Target, the Fe2OG dioxygenase domain of probable prolyl 4-hydroxylase 6 from Arabidopsis thaliana: NGEALQILHYENGQKYDPHFDYFYDKKALELGGHRIATVLMYLSNVTKGGETVFPNWKGKTPQLKDDSWSKCAKQGYAVKPRKGDALLFFNLHLNGTTDPNSLHGSCPVIEGEKWSATRWIHV

Starting antibody Fv (heavy chain H: and light chain L:, each numbered sequentially): VH: QVQLVQSGAEVKKPGASVKVSCKASGYTDDNNFIHWVRQAPGQGLEWMGYIFENIYWTKYHQNFKDRVTMTRDTSISTAYMELSRLRSDDTAVYYCARDIGPRGGQHAFAYWGQGTTVTVSS VL: DIVMSQSPSSLSASVGDRVTITCKSSQSLYNGHYGGQELAWYQQKPGKSPKLLIYWASDLQSGVPDRFSGSGSGTDFTLTISSLQPEDFATYYCQQGLNGHTFGQGTKLEIK

Structure prediction before any mutation:
């Protein structure tokens, strides 16, 4: 149960503000239900910026971030895009309710370009 | 039922700051974006920015980014918008607004506060 | 900013009339992530807060009478009131939500 793979391309300065992946648009829900999980695959390295950030993440381990991280990435838990890496996260709790920890965005690309692929897994 | 109740009207002099509060009640959902929109007399609506609950994450419209600060106190379910270095053309009704809730983040504003009139005059 | 242009700026109409208000954006409002159009319509009466009517271009907000409908895609959007009631005389705004938020300049609907 998943959607077709979505390819995203970000040039210098482009970003994606924090959002949730779960649907509430009626037409999208008719296509296959809620997006329970997201698999985000990084298809390129990004020289600076382009981190995936989770501003509402309440994980236990603090990240130590030096000047190689963008200012945006310092605003929450973040993952640097590395070609060949994949990131899995759940948009819903097991009981089907929305998970606020899944709020995420793509920090502005400061130098380089970002290519990623996203697959959403449906209930 | 979701309600957004704002602080009362303010009269300020040019150069001062104003801090408007927006207290939310009647909700427990996980969608926590609070937007601020203003409307000058006889004019349309102008989006100023938003703040997310839980951690400090904001987005300000470029016209306001050097003068606006948005904050929240989650213990009392209250968001604040502070606008500094006020000018006479900041005279407006300031609204807080919240999106549709669990229907998807930042798409449309289903809930609005009653508005706070801020008058800036010498 | 994505520019939102409404037409007309004002109009006069009678109770029972069918009214159409248009909104054009400077770029497509299609959001491929959600599969929808990031366009909303609001009604505002003097001294009152705006009231959400339509979201995702065509979805009716809870509690809004079904004489209100929205249509359109891409850059061209329409709000239609099928049979005006006395309480519908107000100012109407469209809003994009794709990149920040921008409102149209408003359309004032007055009684003829």
């Amino acid at each position: 149960n998943g959607e077709a793979l979505q390819i995203l391309h970000y040039e210098n300065g482009q970003k994606y503000d924090p959002h949730f992946d779960y649907f509430y648009d009626k037409k999208a829900l008719e296509l296959g239900g809620h997006r329970i999980a997201t698999v985000l695959m990084y298809l390129s390295n990004v020289t600076k910026g382009g981190e995936t950030v989770f501003p509402n993440w309440k994980g236990k381990t603090p990240q130590l971030k030096d000047d190689s991280w963008s200012k945006c990435a310092k605003q929450g838990y973040a993952v640097k895009p590395r070609k060949g890496d994949a990131l899995l996260f759940f948009n819903l709790h097991l009981n089907g309710t929305t998970d606020p920890n899944s709020l995420h965005g793509s920090c502005p690309v400061i130098e380089g370009e970002k290519w990623s692929a996203t697959r959403w897994i449906h209930v | 039922q979701v309600q957004l109740v704002q602080s009362g009207a303010e009269v300020k002099k040019p150069g001062a700051s104003v801090k408007v509060s927006c207290k939310a009640s009647g909700y427990t959902d996980d969608n926590n974006f609070i937007h601020w929109v203003r409307q000058a007399p006889g004019q349309g609506l102008e989006w100023m920015g938003y703040i997310f609950e839980n951690i400090y994450w904001t987005k300000y419209h470029q016209n306001f980014k050097d003068r606006v600060t948005m904050t929240r106190d989650t213990s009392i379910s209250t968001a604040y918008m502070e606008l500094s270095r006020l000018r006479s053309d900041d005279t407006a009704v300031y609204y807080c607004a919240r999106d549709i809730g669990p229907r998807g983040g930042q798409h449309a504003f289903a809930y609005w506060g009653q508005g706070t009139t801020v008058t800036v005059s010498s | 900013d994505i520019v939102m242009s409404q037409s007309p700026s004002s109009l006069s109409a009678s109770v029972g009339d069918r009214v159409t208000i248009t909104c054009k954006s400077s770029q497509s409002l299609y959001n491929g992530h959600y599969g929808g159009q990031e366009l909303a319509w609001y009604q505002q009466k003097p001294g009152k807060s705006p009231k959400l009517l339509i979201y995702w271009a065509s979805d009716l907000q809870s509690g809004v009478p079904d004489r209100f409908s929205g249509s359109g895609s891409g850059t061209d959007f329409t709000l239609t009131i099928s049979s005006l009631q006395p309480e519908d005389f107000a100012t109407y705004y469209c809003q994009q939500g794709l990149n920040g938020h921008t409102f149209g300049q408003g359309t004032k609907l007055e009684i003829k």

All structures and binding changes described here were predicted computationally, not measured.

## Mutant 1: H:I55L

With H:I55L, the binder was predicted to bind about as tightly as the starting design, which remained the baseline. In CDR-H2, isoleucine had packed against target P55. Leucine instead lay against target Q75 and hydrogen-bonded to it through its own backbone, apparently an even exchange.

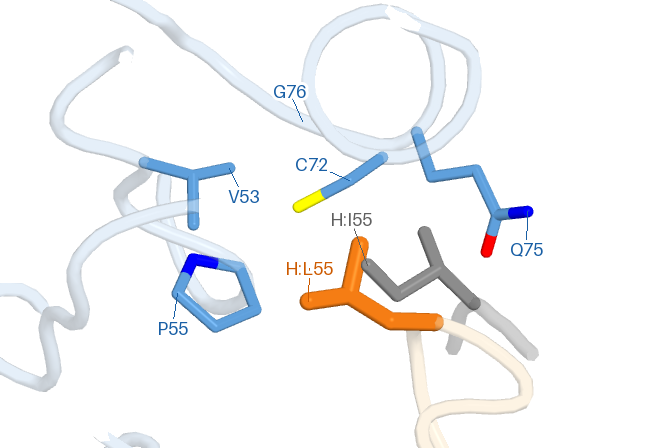
H:I55L is shown near target P55 and Q75, with the old side chain gray, the new one orange and target residues blue. Only one of the repeated predictions is pictured each time, with dashes for its possible hydrogen bonds; the text counts only contacts that most of the models share.

## Mutant 2: H:I55Y

For predicted binding, H:I55Y was neutral and was not kept. Tyrosine gave up the packing on target P55 and only grazed Q75, suggesting that little depended on that packing.

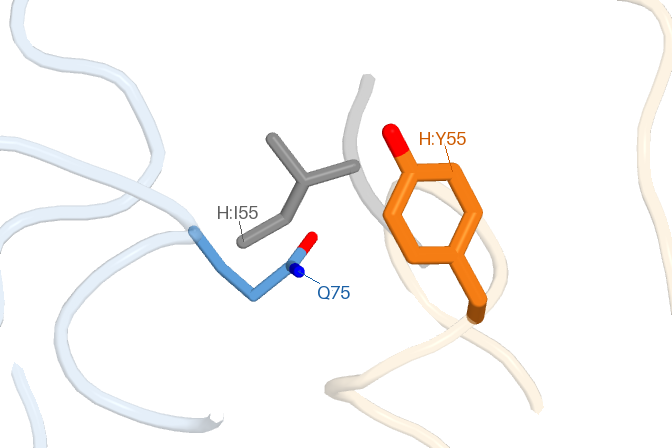
H:I55Y is shown beside target Q75.

## Mutant 3: H:F33Y

The H:F33Y mutant was predicted to perform far better than the baseline and replaced it. The CDR-H1 phenylalanine had scarcely reached target P18, whereas tyrosine packed against it and hydrogen-bonded to its backbone. Proline's backbone can accept a hydrogen bond at its carbonyl, so the added hydroxyl probably supplied a donor that anchored the ring.

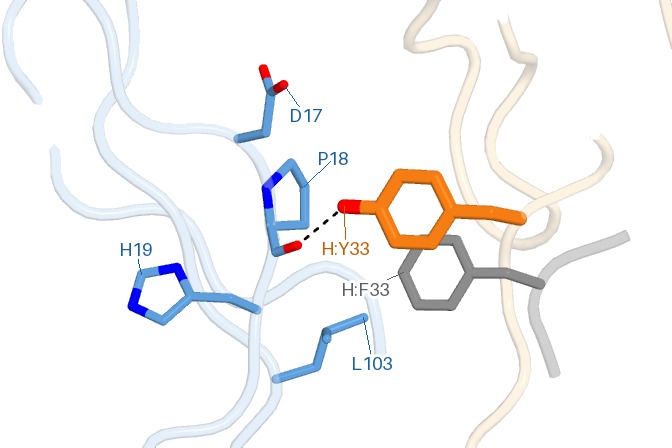
H:F33Y is shown with target D17, P18, H19 and L103.

## Mutant 4: H:F52A

With H:F52A, the binder was predicted to bind far less tightly, and the edit was dropped. This CDR-H2 ring had rested against target P18, P55 and L103, but the alanine mutant could not be placed reliably on the target. A methyl group was probably too small to cover this nonpolar patch.

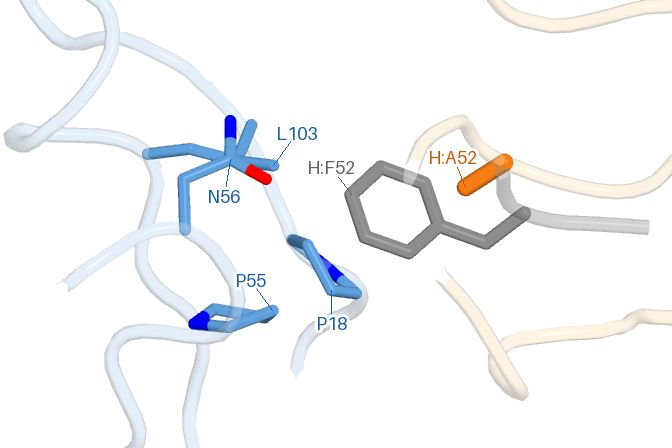
H:F52A is shown with target P18, P55, N56 and L103.

## Mutant 5: H:W57L

For computed binding, H:W57L was strongly detrimental, so tryptophan stayed. From CDR-H2, it had packed against target K15, D17, P18, V53 and C72 and hydrogen-bonded to D17. With leucine, no dependable binding arrangement emerged. Leucine lacks both the broad face and the hydrogen-bond donor of the indole ring, and either loss could have mattered.

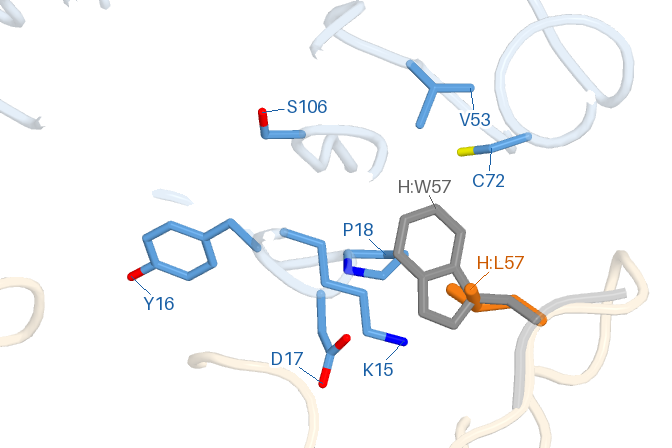
H:W57L is overlaid on the earlier pose, near target K15, D17, P18, V53 and C72.

## Mutant 6: H:N32E + H:I55Y + L:W56L

The H:N32E + H:I55Y + L:W56L mutant performed far worse than the baseline in the predictions and was discarded. H:N32 in CDR-H1 had made no stable target contact, H:I55 had packed against target P55 and Q75, and L:W56 in CDR-L2 against target Y24. The mutant's placement was too uncertain to assign new contacts. Since H:I55Y alone had been neutral on an earlier baseline, the added charge or the lost aromatic ring seemed likelier causes, but neither was isolated.

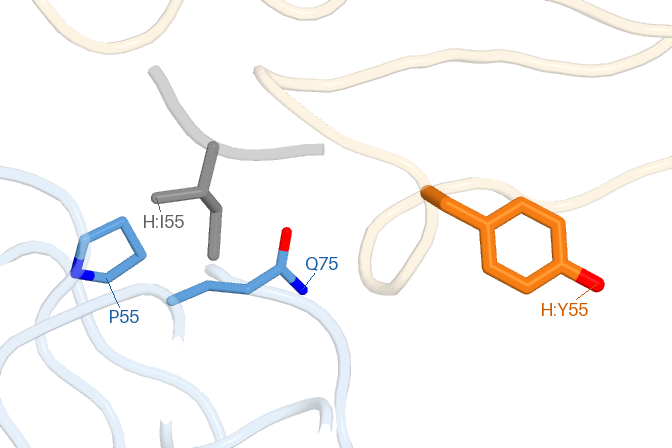
H:I55Y is overlaid on the earlier pose, beside target P55 and Q75.

## Mutant 7: H:R103T

With H:R103T, the binder was predicted to bind more tightly, and the edit was carried forward. The CDR-H3 arginine had only brushed target Y24, while threonine packed against it, although L:Y34 lost its own packing on that ring. A short, uncharged side chain may have fitted this aromatic surface more easily than a long, flexible cation.

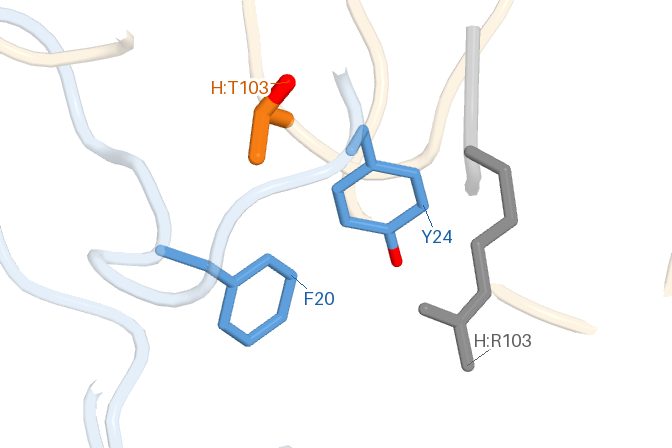
H:R103T is shown with target F20 and Y24.

## Mutant 8: H:T103S + L:G32S + L:G35L

For modelled binding, H:T103S + L:G32S + L:G35L was beneficial, and this mutant became the baseline. H:S103 packed against target F20, where threonine had met Y24. In CDR-L1, L:S32 remained at the fringe of target Q6 and R35, while L:L35 packed against target F23 in place of glycine's faint contact with D25.

Elsewhere, H:N31 shifted its packing from target F20 to L103, and L:D59 gained a salt bridge to target K27. The leucine's new nonpolar contact plausibly helped, but the gain could not be assigned to any one edit.

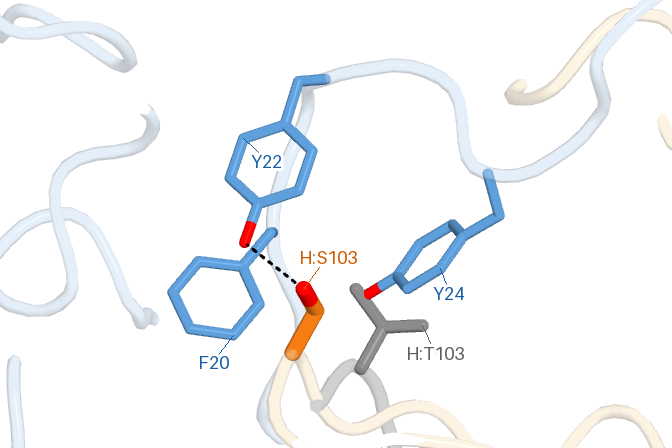
H:T103S is shown with target F20, Y22 and Y24.

## Mutant 9: H:G104P

The H:G104P mutant was predicted to perform on par with the baseline and was not retained. The CDR-H3 glycine had skimmed target F20 and Y24, and proline skimmed only Y24. Packing of H:N31 on target L103 and of L:W56 on target Y24 was lost, yet the loop appeared to tolerate the more rigid residue.

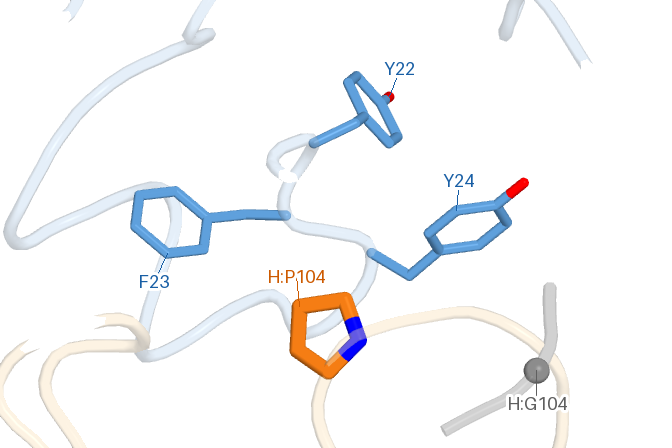
H:G104P is shown with target Y22, F23 and Y24.

## Mutant 10: H:Q106N

With H:Q106N, the binder was expected to bind about as tightly, and the baseline stood. Glutamine in CDR-H3 had hydrogen-bonded to target D17, which the shorter asparagine hardly reached. That bond may have been dispensable because H:Y50 and H:W57 also hydrogen-bonded to the same aspartate.

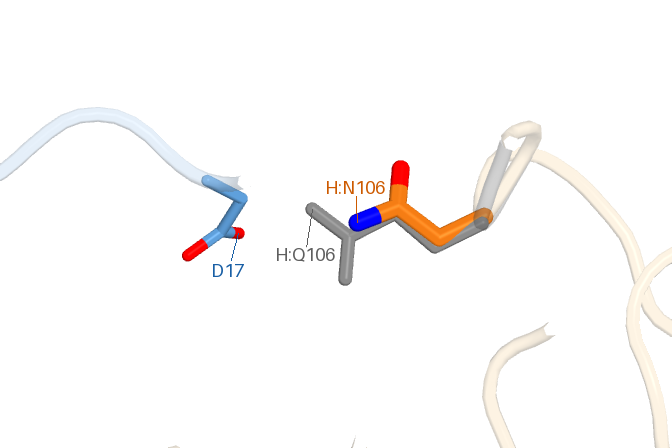
H:Q106N is shown beside target D17.

## Mutant 11: H:N31D

For predicted binding, H:N31D was detrimental and was rejected. The CDR-H1 asparagine had hydrogen-bonded to target N56 and packed against L103, whereas aspartate held no lasting contact. H:F52 gained packing on target P55, but H:Y33 lost its packing on target D17, as did H:W57 on target S106 and C107. Replacing the amide with a carboxylate removed a donor and probably put an unfavorable charge near a nonpolar surface.

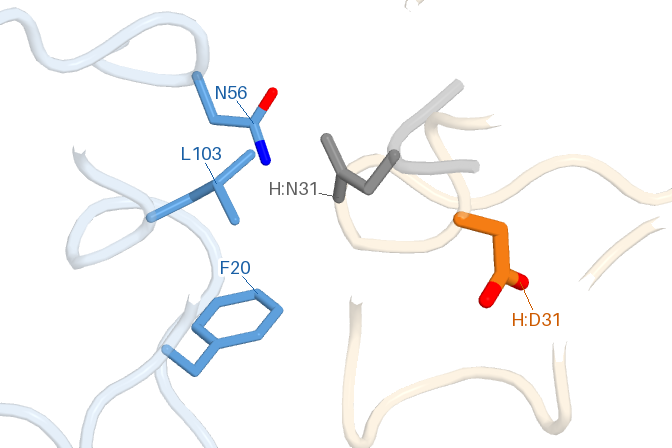
H:N31D is shown with target F20, N56 and L103.

## Mutant 12: H:H107K + L:Y34F + L:D59N

The H:H107K + L:Y34F + L:D59N mutant roughly matched the baseline in predicted binding and was not adopted. In CDR-H3, lysine lost the histidine's packing on target Y24. In CDR-L1, L:Y34 had hydrogen-bonded to the target F20 backbone and packed against Y24, while phenylalanine instead met target Y16, H19 and F23.

In CDR-L2, L:D59N traded a salt bridge with target K27 and a like-charge approach to D25 for hydrogen bonds to both. L:W56 also exchanged packing on target Y24 for A28. These gains and losses may have cancelled.

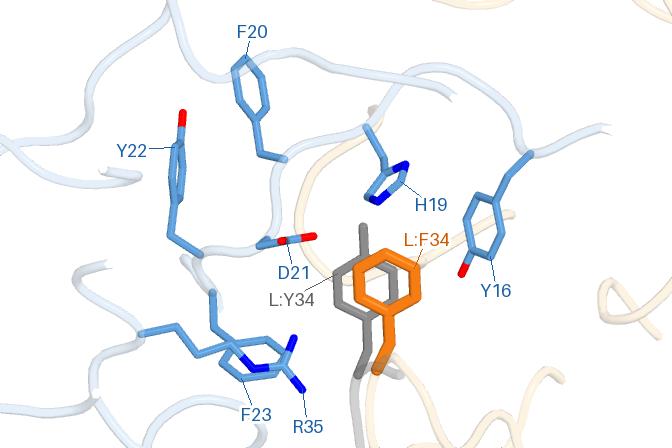
L:Y34F is shown with target Y16, H19, F20 and F23.

## Mutant 13: L:S58D

With L:S58D, computed binding was about as tight as before, so serine stayed. Its hydrogen bond from CDR-L2 to target K27 became a salt bridge, while H:W57 lost packing on target S106. The cost of stripping water from the charges may have offset their attraction.

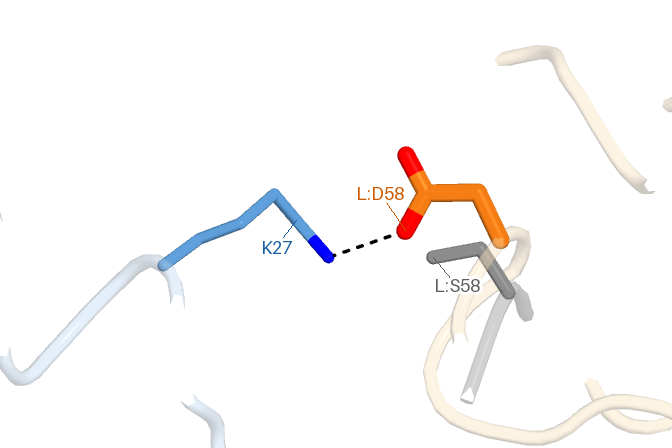
L:S58D is shown beside target K27.

## Mutant 14: H:I55Y + H:W57R + L:Y34F

For modelled binding, H:I55Y + H:W57R + L:Y34F was severely detrimental, and the baseline was kept. H:I55 had contacted target P55 and Q75, H:W57 had spanned target K15, D17, P18, C72, S106 and C107, and L:Y34 had engaged target F20 and Y24. The mutant yielded no trustworthy complex. Loss of the tryptophan was the likeliest cause, given H:W57L and the neutral mutants containing the other edits, although H:W57R was not tested alone.

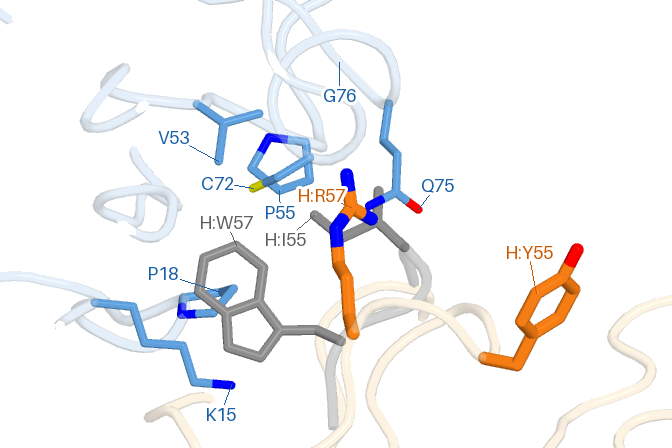
H:W57R and H:I55Y are overlaid on the earlier pose, near target K15, P18, P55, C72 and Q75.

## Mutant 15: H:H107R + L:Y34F + L:S58D

The H:H107R + L:Y34F + L:S58D mutant was predicted to perform on par with the baseline and was set aside. Where histidine had packed against target Y24, arginine lay along target D17, formed a salt bridge with it and hydrogen-bonded to the P18 backbone. L:F34 exchanged the tyrosine's contacts with target F20 and Y24 for packing on H19. L:D58 turned serine's hydrogen bond to target K27 into a salt bridge, but L:D59 lost its own bridge there.

Elsewhere, L:S32 and L:H33 gained hydrogen bonds to target Q6 and H19, respectively, and L:L35 reached target A28. H:N31 lost packing on target L103, and L:W56 on target Y24. The new contacts apparently only compensated for those lost.

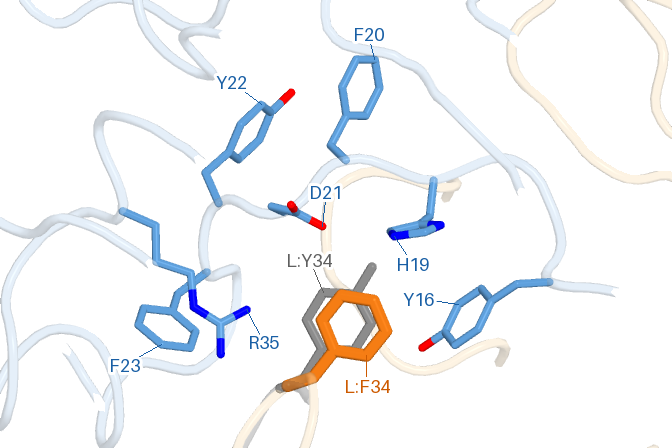
L:Y34F is shown among target H19, F20, D21 and F23.

## Mutant 16: H:T58N

With H:T58N, the binder was predicted to bind less tightly, and threonine was retained. Its backbone had hydrogen-bonded to target K15, whereas asparagine made no persistent contact. Along CDR-H2, H:N54 switched its hydrogen bond from target N56 to Q75, and H:Y56 gained packing on target K71 and C72. Meanwhile, H:Y50 lost packing on target D17, and H:I55 on target P55. The branched threonine may therefore have helped hold the loop in position.

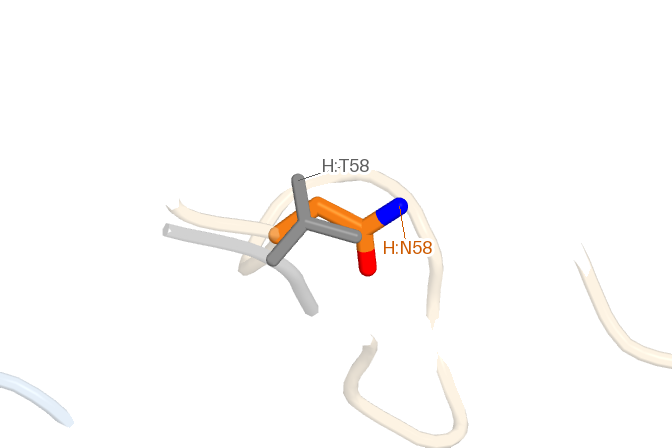
H:T58N is shown with no target residue close enough to be drawn.

## Final design and target preferences

The best design was mutant 8, predicted to bind far better than the start, from which it differed by H:F33Y + H:R103S + L:G32S + L:G35L.

Final sequence: VH: QVQLVQSGAEVKKPGASVKVSCKASGYTDDNNYIHWVRQAPGQGLEWMGYIFENIYWTKYHQNFKDRVTMTRDTSISTAYMELSRLRSDDTAVYYCARDIGPSGGQHAFAYWGQGTTVTVSS VL: DIVMSQSPSSLSASVGDRVTITCKSSQSLYNSHYLGQELAWYQQKPGKSPKLLIYWASDLQSGVPDRFSGSGSGTDFTLTISSLQPEDFATYYCQQGLNGHTFGQGTKLEIK

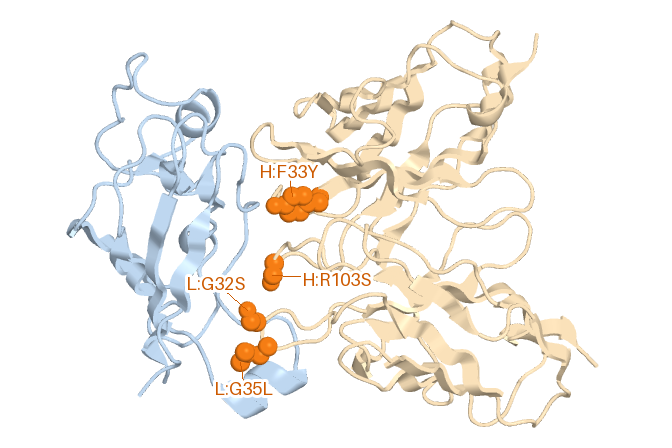
The final complex is shown with the target pale blue, the binder pale orange and side chains that differ from the start as orange spheres.

The predictions favored an aromatic heavy-chain core around target P18: tyrosine at H:33 to hydrogen-bond to the backbone, phenylalanine at H:52 for nonpolar packing, and tryptophan at H:57 for broad coverage. Around this core, they preferred a neutral amide at H:31, facing target N56 and L103, and threonine at H:58. Along target F20 to Y24, they favored a small, uncharged residue at H:103, with serine at L:32 and leucine at L:35 supported only as part of a combined change.

The substitutions tried singly at H:55, H:104, H:106 and L:58 made little predicted difference, and a new salt bridge did not ensure a gain. The changes to avoid, by these predictions, were removal of the rings at H:52 or H:57, a negative charge at H:31, asparagine at H:58, and the combination H:N32E + H:I55Y + L:W56L.